Researcher: The target is bacterial 6-carboxy-5,6,7,8-tetrahydropterin synthase.

Target sequence: MKIHHIQLSASYDIYASHILKNPKWNAQKNKKVFGHCARLHGHQYRAIVTVAGKINSESGMLINGYDLDALVKKHILEYLDHHHLNEADPFFKTHLPTAEWIAVFIFKKLKNKLPKNCKLTKVRVYETPNLYVDYPN

Starting minibinder: QRRRGYRVHLALAPSKDPDEAKAHAFAPRGIGPYPAIEVRLSLRRPRKRVTLELEDGSTLEVEARLTEEGRRALARGLPATPRSVTYEVL

Modeller: All structures and binding outcomes here are predictions, with no affinity measurements behind them.

Researcher: What does A11Y do, in the binder's first strand?

Modeller: It is expected to hurt. The alanine sits against the target's A16, S17, H82 and H83, whereas the tyrosine variant has no reliable pose. A large ring may not fit there, though I can't say what it would touch.

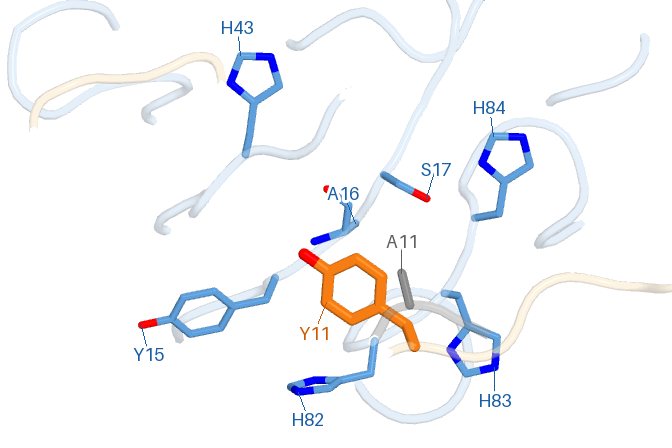
Close-up of A11Y with target A16, S17, H82 and H83, showing the old side chain in gray, the new one in orange and the target's residues in blue. Throughout, dashed lines are the polar contacts of just the one model drawn; the description keeps to bonds found in a majority of the models.

Researcher: And A23L, in the second strand?

Modeller: Predicted affinity is much higher, making this the running best. Neither side chain keeps contact with the target. Elsewhere, binder P82 settles against target H82 and H83, while binder H9 lets go of target H82 and binder A11 leaves target S17. The effect is presumably indirect, perhaps through leucine's strong preference for strands or better packing within the binder.

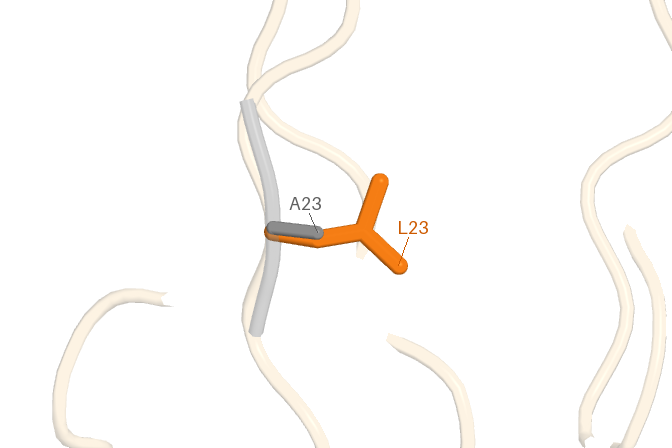
Close-up of A23L, with no target residue near enough to draw.

Researcher: With A23L in place, what about L10Y in the first strand?

Modeller: That is expected to be a weaker binder. The leucine only grazes target H82, and the tyrosine variant makes a backbone hydrogen bond to it. Binder A11 regains target S17, but binder P82 loses target H83. The new bond needs no tyrosine ring, so it may just reflect a shifted strand.

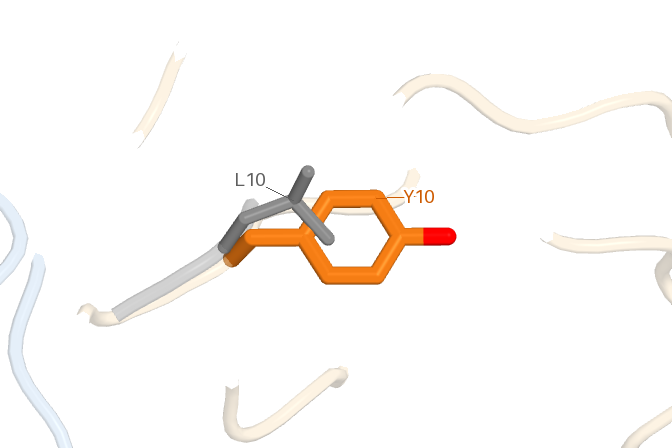
Close-up of L10Y, with no target residue within drawing range.

Researcher: Does a larger ring make a difference with F26W?

Modeller: Predicted affinity is about level with the running best. In the second strand, the phenylalanine lies against target Y15, A16 and G42. Tryptophan keeps these and reaches S17. Binder H9 picks up target Q44, but binder A11 loses target A16 and binder Y34 loses target H43. The patch seems to accept either aromatic, and F26 stays.

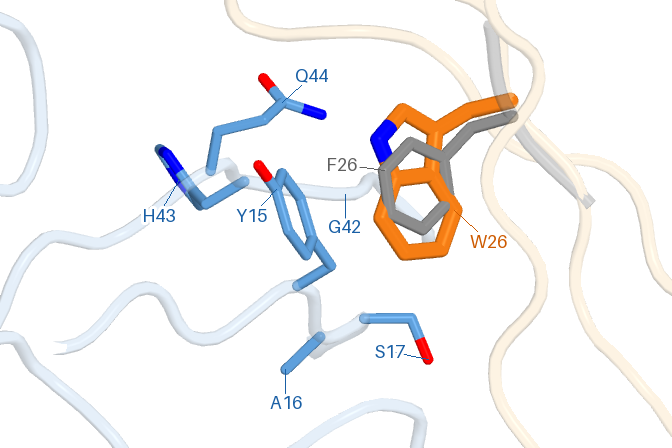
Close-up of F26W with target Y15, A16, S17 and G42.

Researcher: How does P14Y fare, in the loop after the first strand?

Modeller: It is predicted to leave binding roughly unchanged. Both residues rest against target E87, and the tyrosine adds a backbone hydrogen bond to it. Binder H9 recovers its bond to target H82, while binder A11 loses target A16. The gains may be offset by giving up proline's rigidity, and the mutation is not kept.

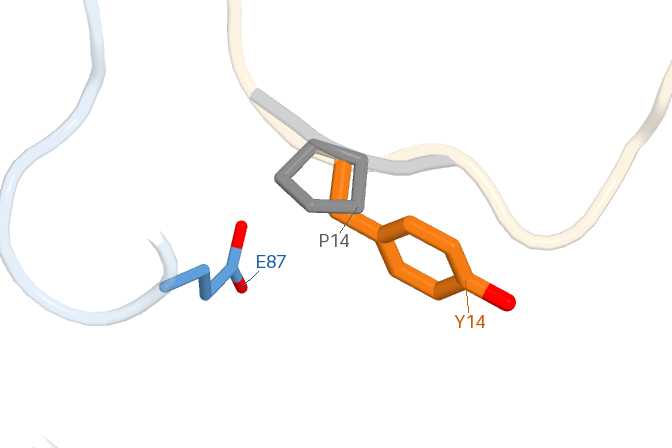
Close-up of P14Y beside target E87.

Researcher: What happens with L78E, in a later loop?

Modeller: It is predicted to boost binding, so A23L+L78E becomes the running best. Neither residue has a lasting target contact. Binder H9 regains its packing and hydrogen bond with target H82, and binder F26 reaches target H43. Meanwhile, binder H24 loses its bond to target H84, and binder P33 and Y34 lose packing on target H41 and H43, respectively. Glutamate may suit a loop facing water better than leucine does, but the contacts don't settle the cause.

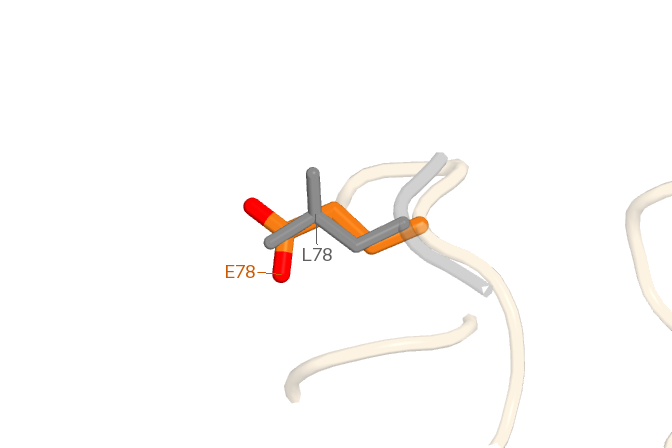
Close-up of L78E, with no target residue close enough to show.

Researcher: On that background, what about swapping isomers with I31L?

Modeller: Predicted affinity is lower. From the loop before the third strand, the isoleucine touches target R46, Y126, E127, T128 and P129. Leucine keeps only P129, and the neighbouring binder G30 and G32 lose their backbone hydrogen bonds to target Q44. Isoleucine branches closer to the backbone, and that shape probably helps seat the whole loop.

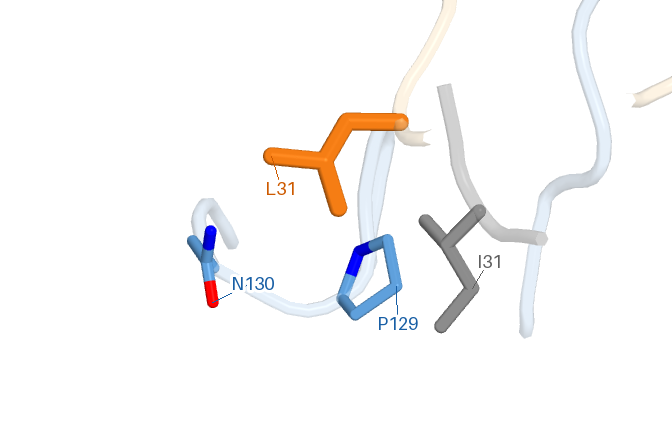
Close-up of I31L with target P129 and N130, the old binder laid onto the new pose.

Researcher: And trimming a first-strand side chain with L12A?

Modeller: This is expected to be a far weaker binder. L12 pairs backbone to backbone with target H82 and H84, while alanine merely brushes H82. Binder A11 and P14 also lose target A16 and E87, respectively, and a new salt bridge from binder K22 to target E87 doesn't compensate. Alanine has the same backbone groups, so I infer that the leucine side chain holds the strand in position for pairing.

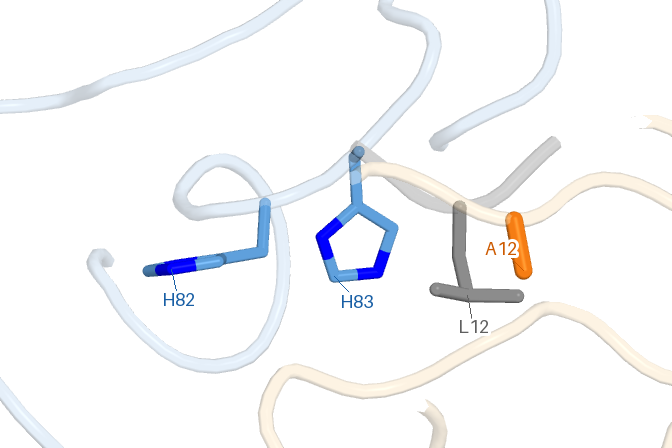
Close-up of L12A with target H82 and H83.

Researcher: What does Y34R do in the third strand?

Modeller: It is predicted to diminish binding sharply. The backbone pairing with target G42 survives, but hydrogen bonds from binder H9 to target H82 and from binder G30 to target Q44 disappear, as does binder F26's contact with target H43. A flexible, charged arginine may fail to support the surrounding structure as tyrosine does.

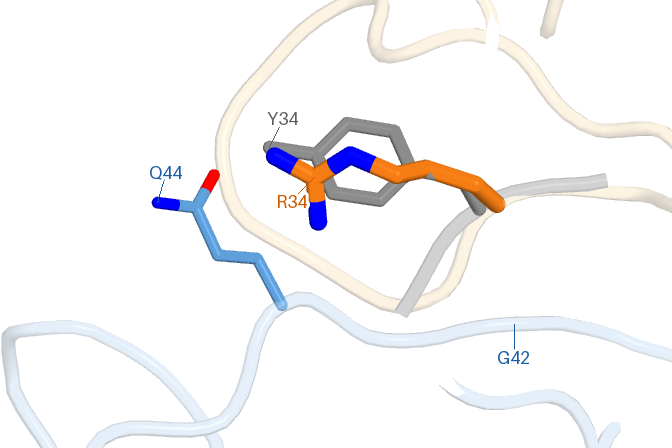
Close-up of Y34R with target G42 and Q44.

Researcher: How about E38H, in the fourth strand?

Modeller: Predicted affinity falls a long way. The glutamate hardly reaches target L40, and histidine does pack against it. However, binder A11, F26 and P28 lose their contacts with target A16, H43 and Y15, respectively. Removing the negative charge or adding the ring may shift the binder, at more cost than the new contact repays.

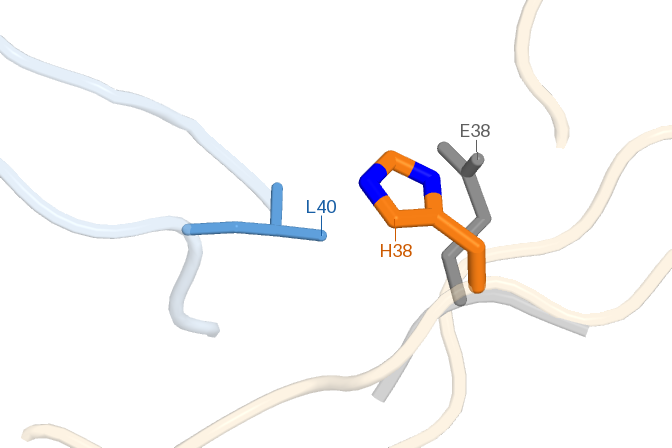
Close-up of E38H beside target L40.

Researcher: What does L10Y do now that L78E is present?

Modeller: It is again expected to hurt. As before, a faint touch on target H82 becomes a backbone hydrogen bond, and binder P82 loses target H83. This time binder H9 also gives up its packing and bond with target H82. In both backgrounds, tyrosine seems to disturb the fit around these histidines.

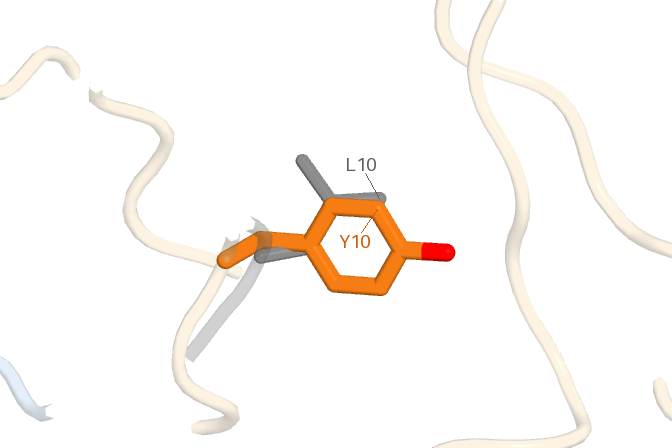
Close-up of L10Y in the A23L+L78E background, with no target residue near enough to draw.

Researcher: Binder R83 sits in a loop near target K73, another positive charge. What comes of R83W?

Modeller: It is predicted to diminish binding. The like-charge pairing goes, but tryptophan finds no stable partner on the target. Farther away, binder F26, G30 and I31 lose their contacts with target H43, Q44 and R46, respectively. The repulsion may have been mild, and a large hydrophobic ring may suit this loop poorly.

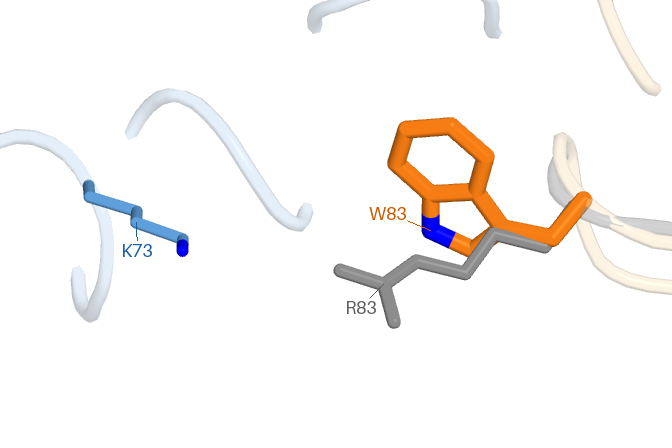
Close-up of R83W with target K73.

Researcher: What about a small polar residue in the first strand, with A11T?

Modeller: The variant is expected to be a weaker binder. Threonine keeps alanine's contacts with target A16, H82 and H83, and adds a hydrogen bond to S17. Yet binder F26, P28 and G30 lose their hold on target H43, Y15 and Q44, respectively. Even this modest extra bulk may nudge the partners out of alignment.

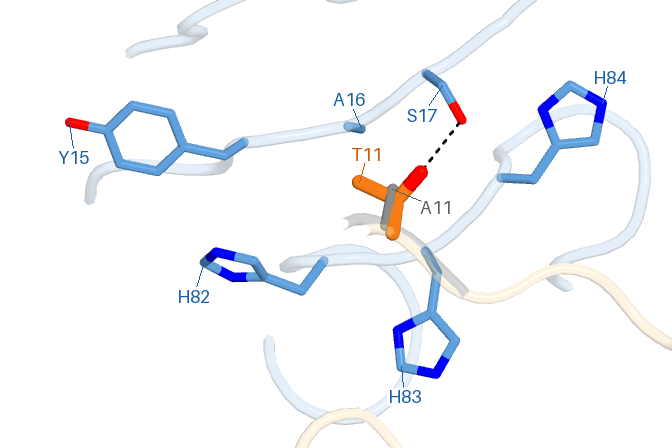
Close-up of A11T with target A16, S17, H82 and H83.

Researcher: And A36L, in the loop after the third strand?

Modeller: Predicted affinity hardly moves. Alanine touches target H41, leucine extends to L40 as well, and binder P28 picks up target Q44. There appears to be room for a larger hydrophobic group but little reward for it, so A36 stays.

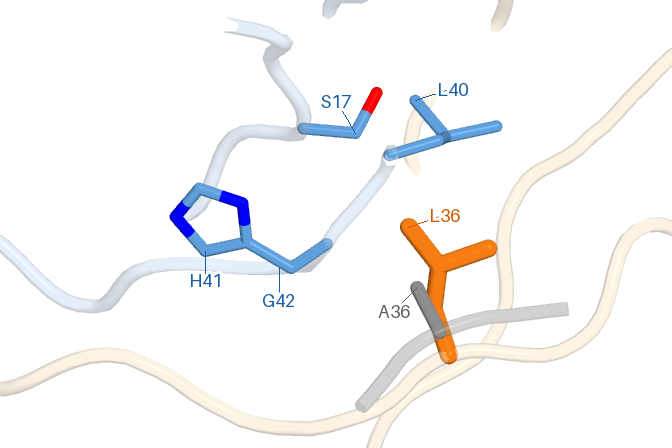
Close-up of A36L with target L40 and H41.

Researcher: How does the binder respond to P82S?

Modeller: The mutation is expected to hurt. The loop proline lies against target H82 and H83, and serine holds on to neither. Binder A11 also loses target A16, and binder G30 its bond to target Q44. Proline probably offers the histidines a nonpolar surface while stiffening the loop, which serine cannot do.

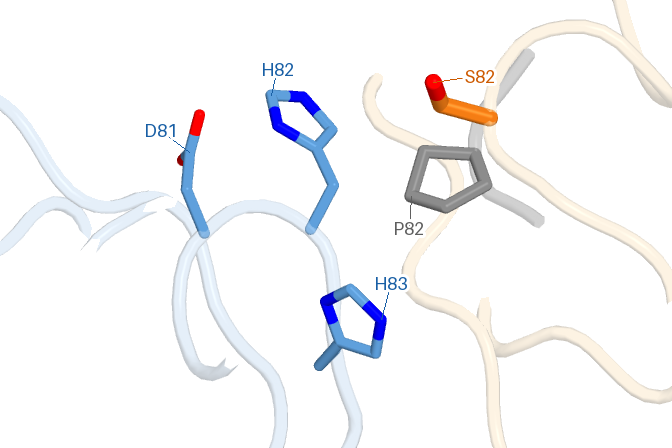
Close-up of P82S with target D81, H82 and H83.

Researcher: What about valine in the first strand, with A11V?

Modeller: Predicted affinity is much lower. Valine retains target A16, H82 and H83 and adds S17, while binder H9 loses its packing on target H82. Those small changes don't explain the size of the drop. Still, tyrosine, threonine and valine all fare worse than alanine in the predictions, which suggests a tight space.

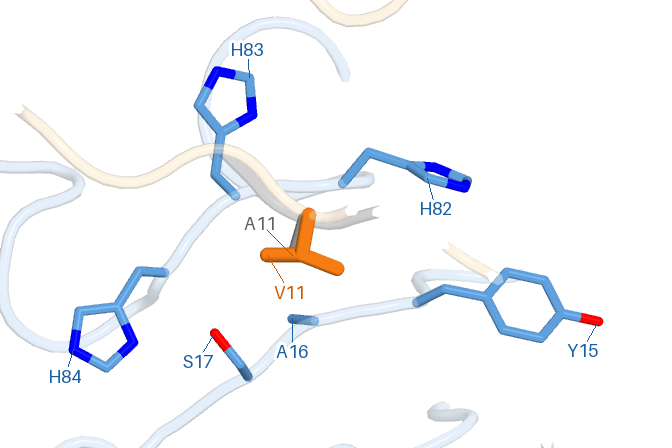
Close-up of A11V with target A16, S17, H82 and H83.

Researcher: Does P33S matter, in the third strand?

Modeller: It is expected to make little difference. Proline's packing on target H43 gives way to a serine hydrogen bond with target H36, and binder A11 gains target S17. It looks like an even trade, and the running best keeps its proline.

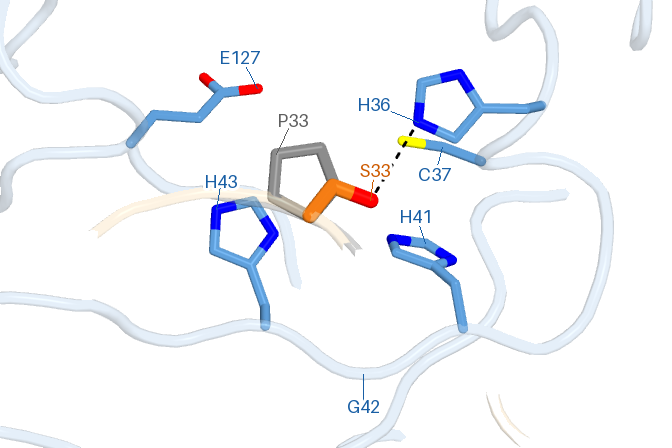
Close-up of P33S with target H36 and H43.

Researcher: And removing a hydroxyl with Y34F?

Modeller: That is predicted to diminish binding. Phenylalanine preserves the backbone pairing with target G42 and adds packing on G42 and H43. But binder F26, G30 and I31 lose their contacts with target H43, Q44 and R46, respectively. Taken with Y34R, this suggests that both ring and hydroxyl matter, though the hydroxyl has no evident target partner.

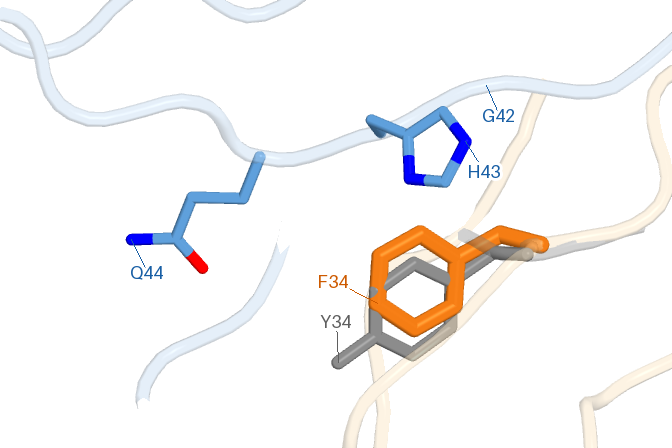
Close-up of Y34F with target G42, H43 and Q44.

Researcher: Which design comes out best overall?

Modeller: A23L+L78E, which is expected to be a much stronger binder than the start and has a confidently predicted interface.

Final sequence: QRRRGYRVHLALAPSKDPDEAKLHAFAPRGIGPYPAIEVRLSLRRPRKRVTLELEDGSTLEVEARLTEEGRRALARGEPATPRSVTYEVL

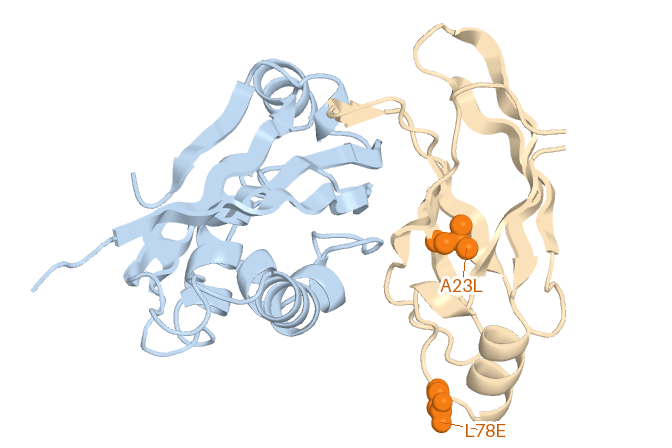
The whole final complex, with the target pale blue, the binder pale orange and the side chains that differ from the start as orange spheres.

Researcher: So what does this target want from a binder?

Modeller: The predictions favor backbone pairing along two stretches. Binder L12 pairs with target H82 and H84, while binder G30, G32 and Y34 bond to target Q44 and G42. Around these, binder H9 bonds to target H82, and binder H24 to target S17.

Among the binder's side chains, they favor a small alanine at 11, leucine at 12, an aromatic at 26 against target Y15 and A16, isoleucine at 31 against target R46 and Y126 through P129, tyrosine at 34, and proline at 82 against the target's histidines. Positions 14, 33 and 36 tolerate the replacements tried. Both predicted gains, leucine at 23 and glutamate at 78, come from positions with no lasting target contact, so the binder's own structure deserves attention.

The predictions argue against enlarging binder A11, trimming L12, or putting tyrosine at 10, histidine at 38 or tryptophan at 83. They also warn against judging a mutation by the contact it adds, because a local gain often comes with losses elsewhere in the interface.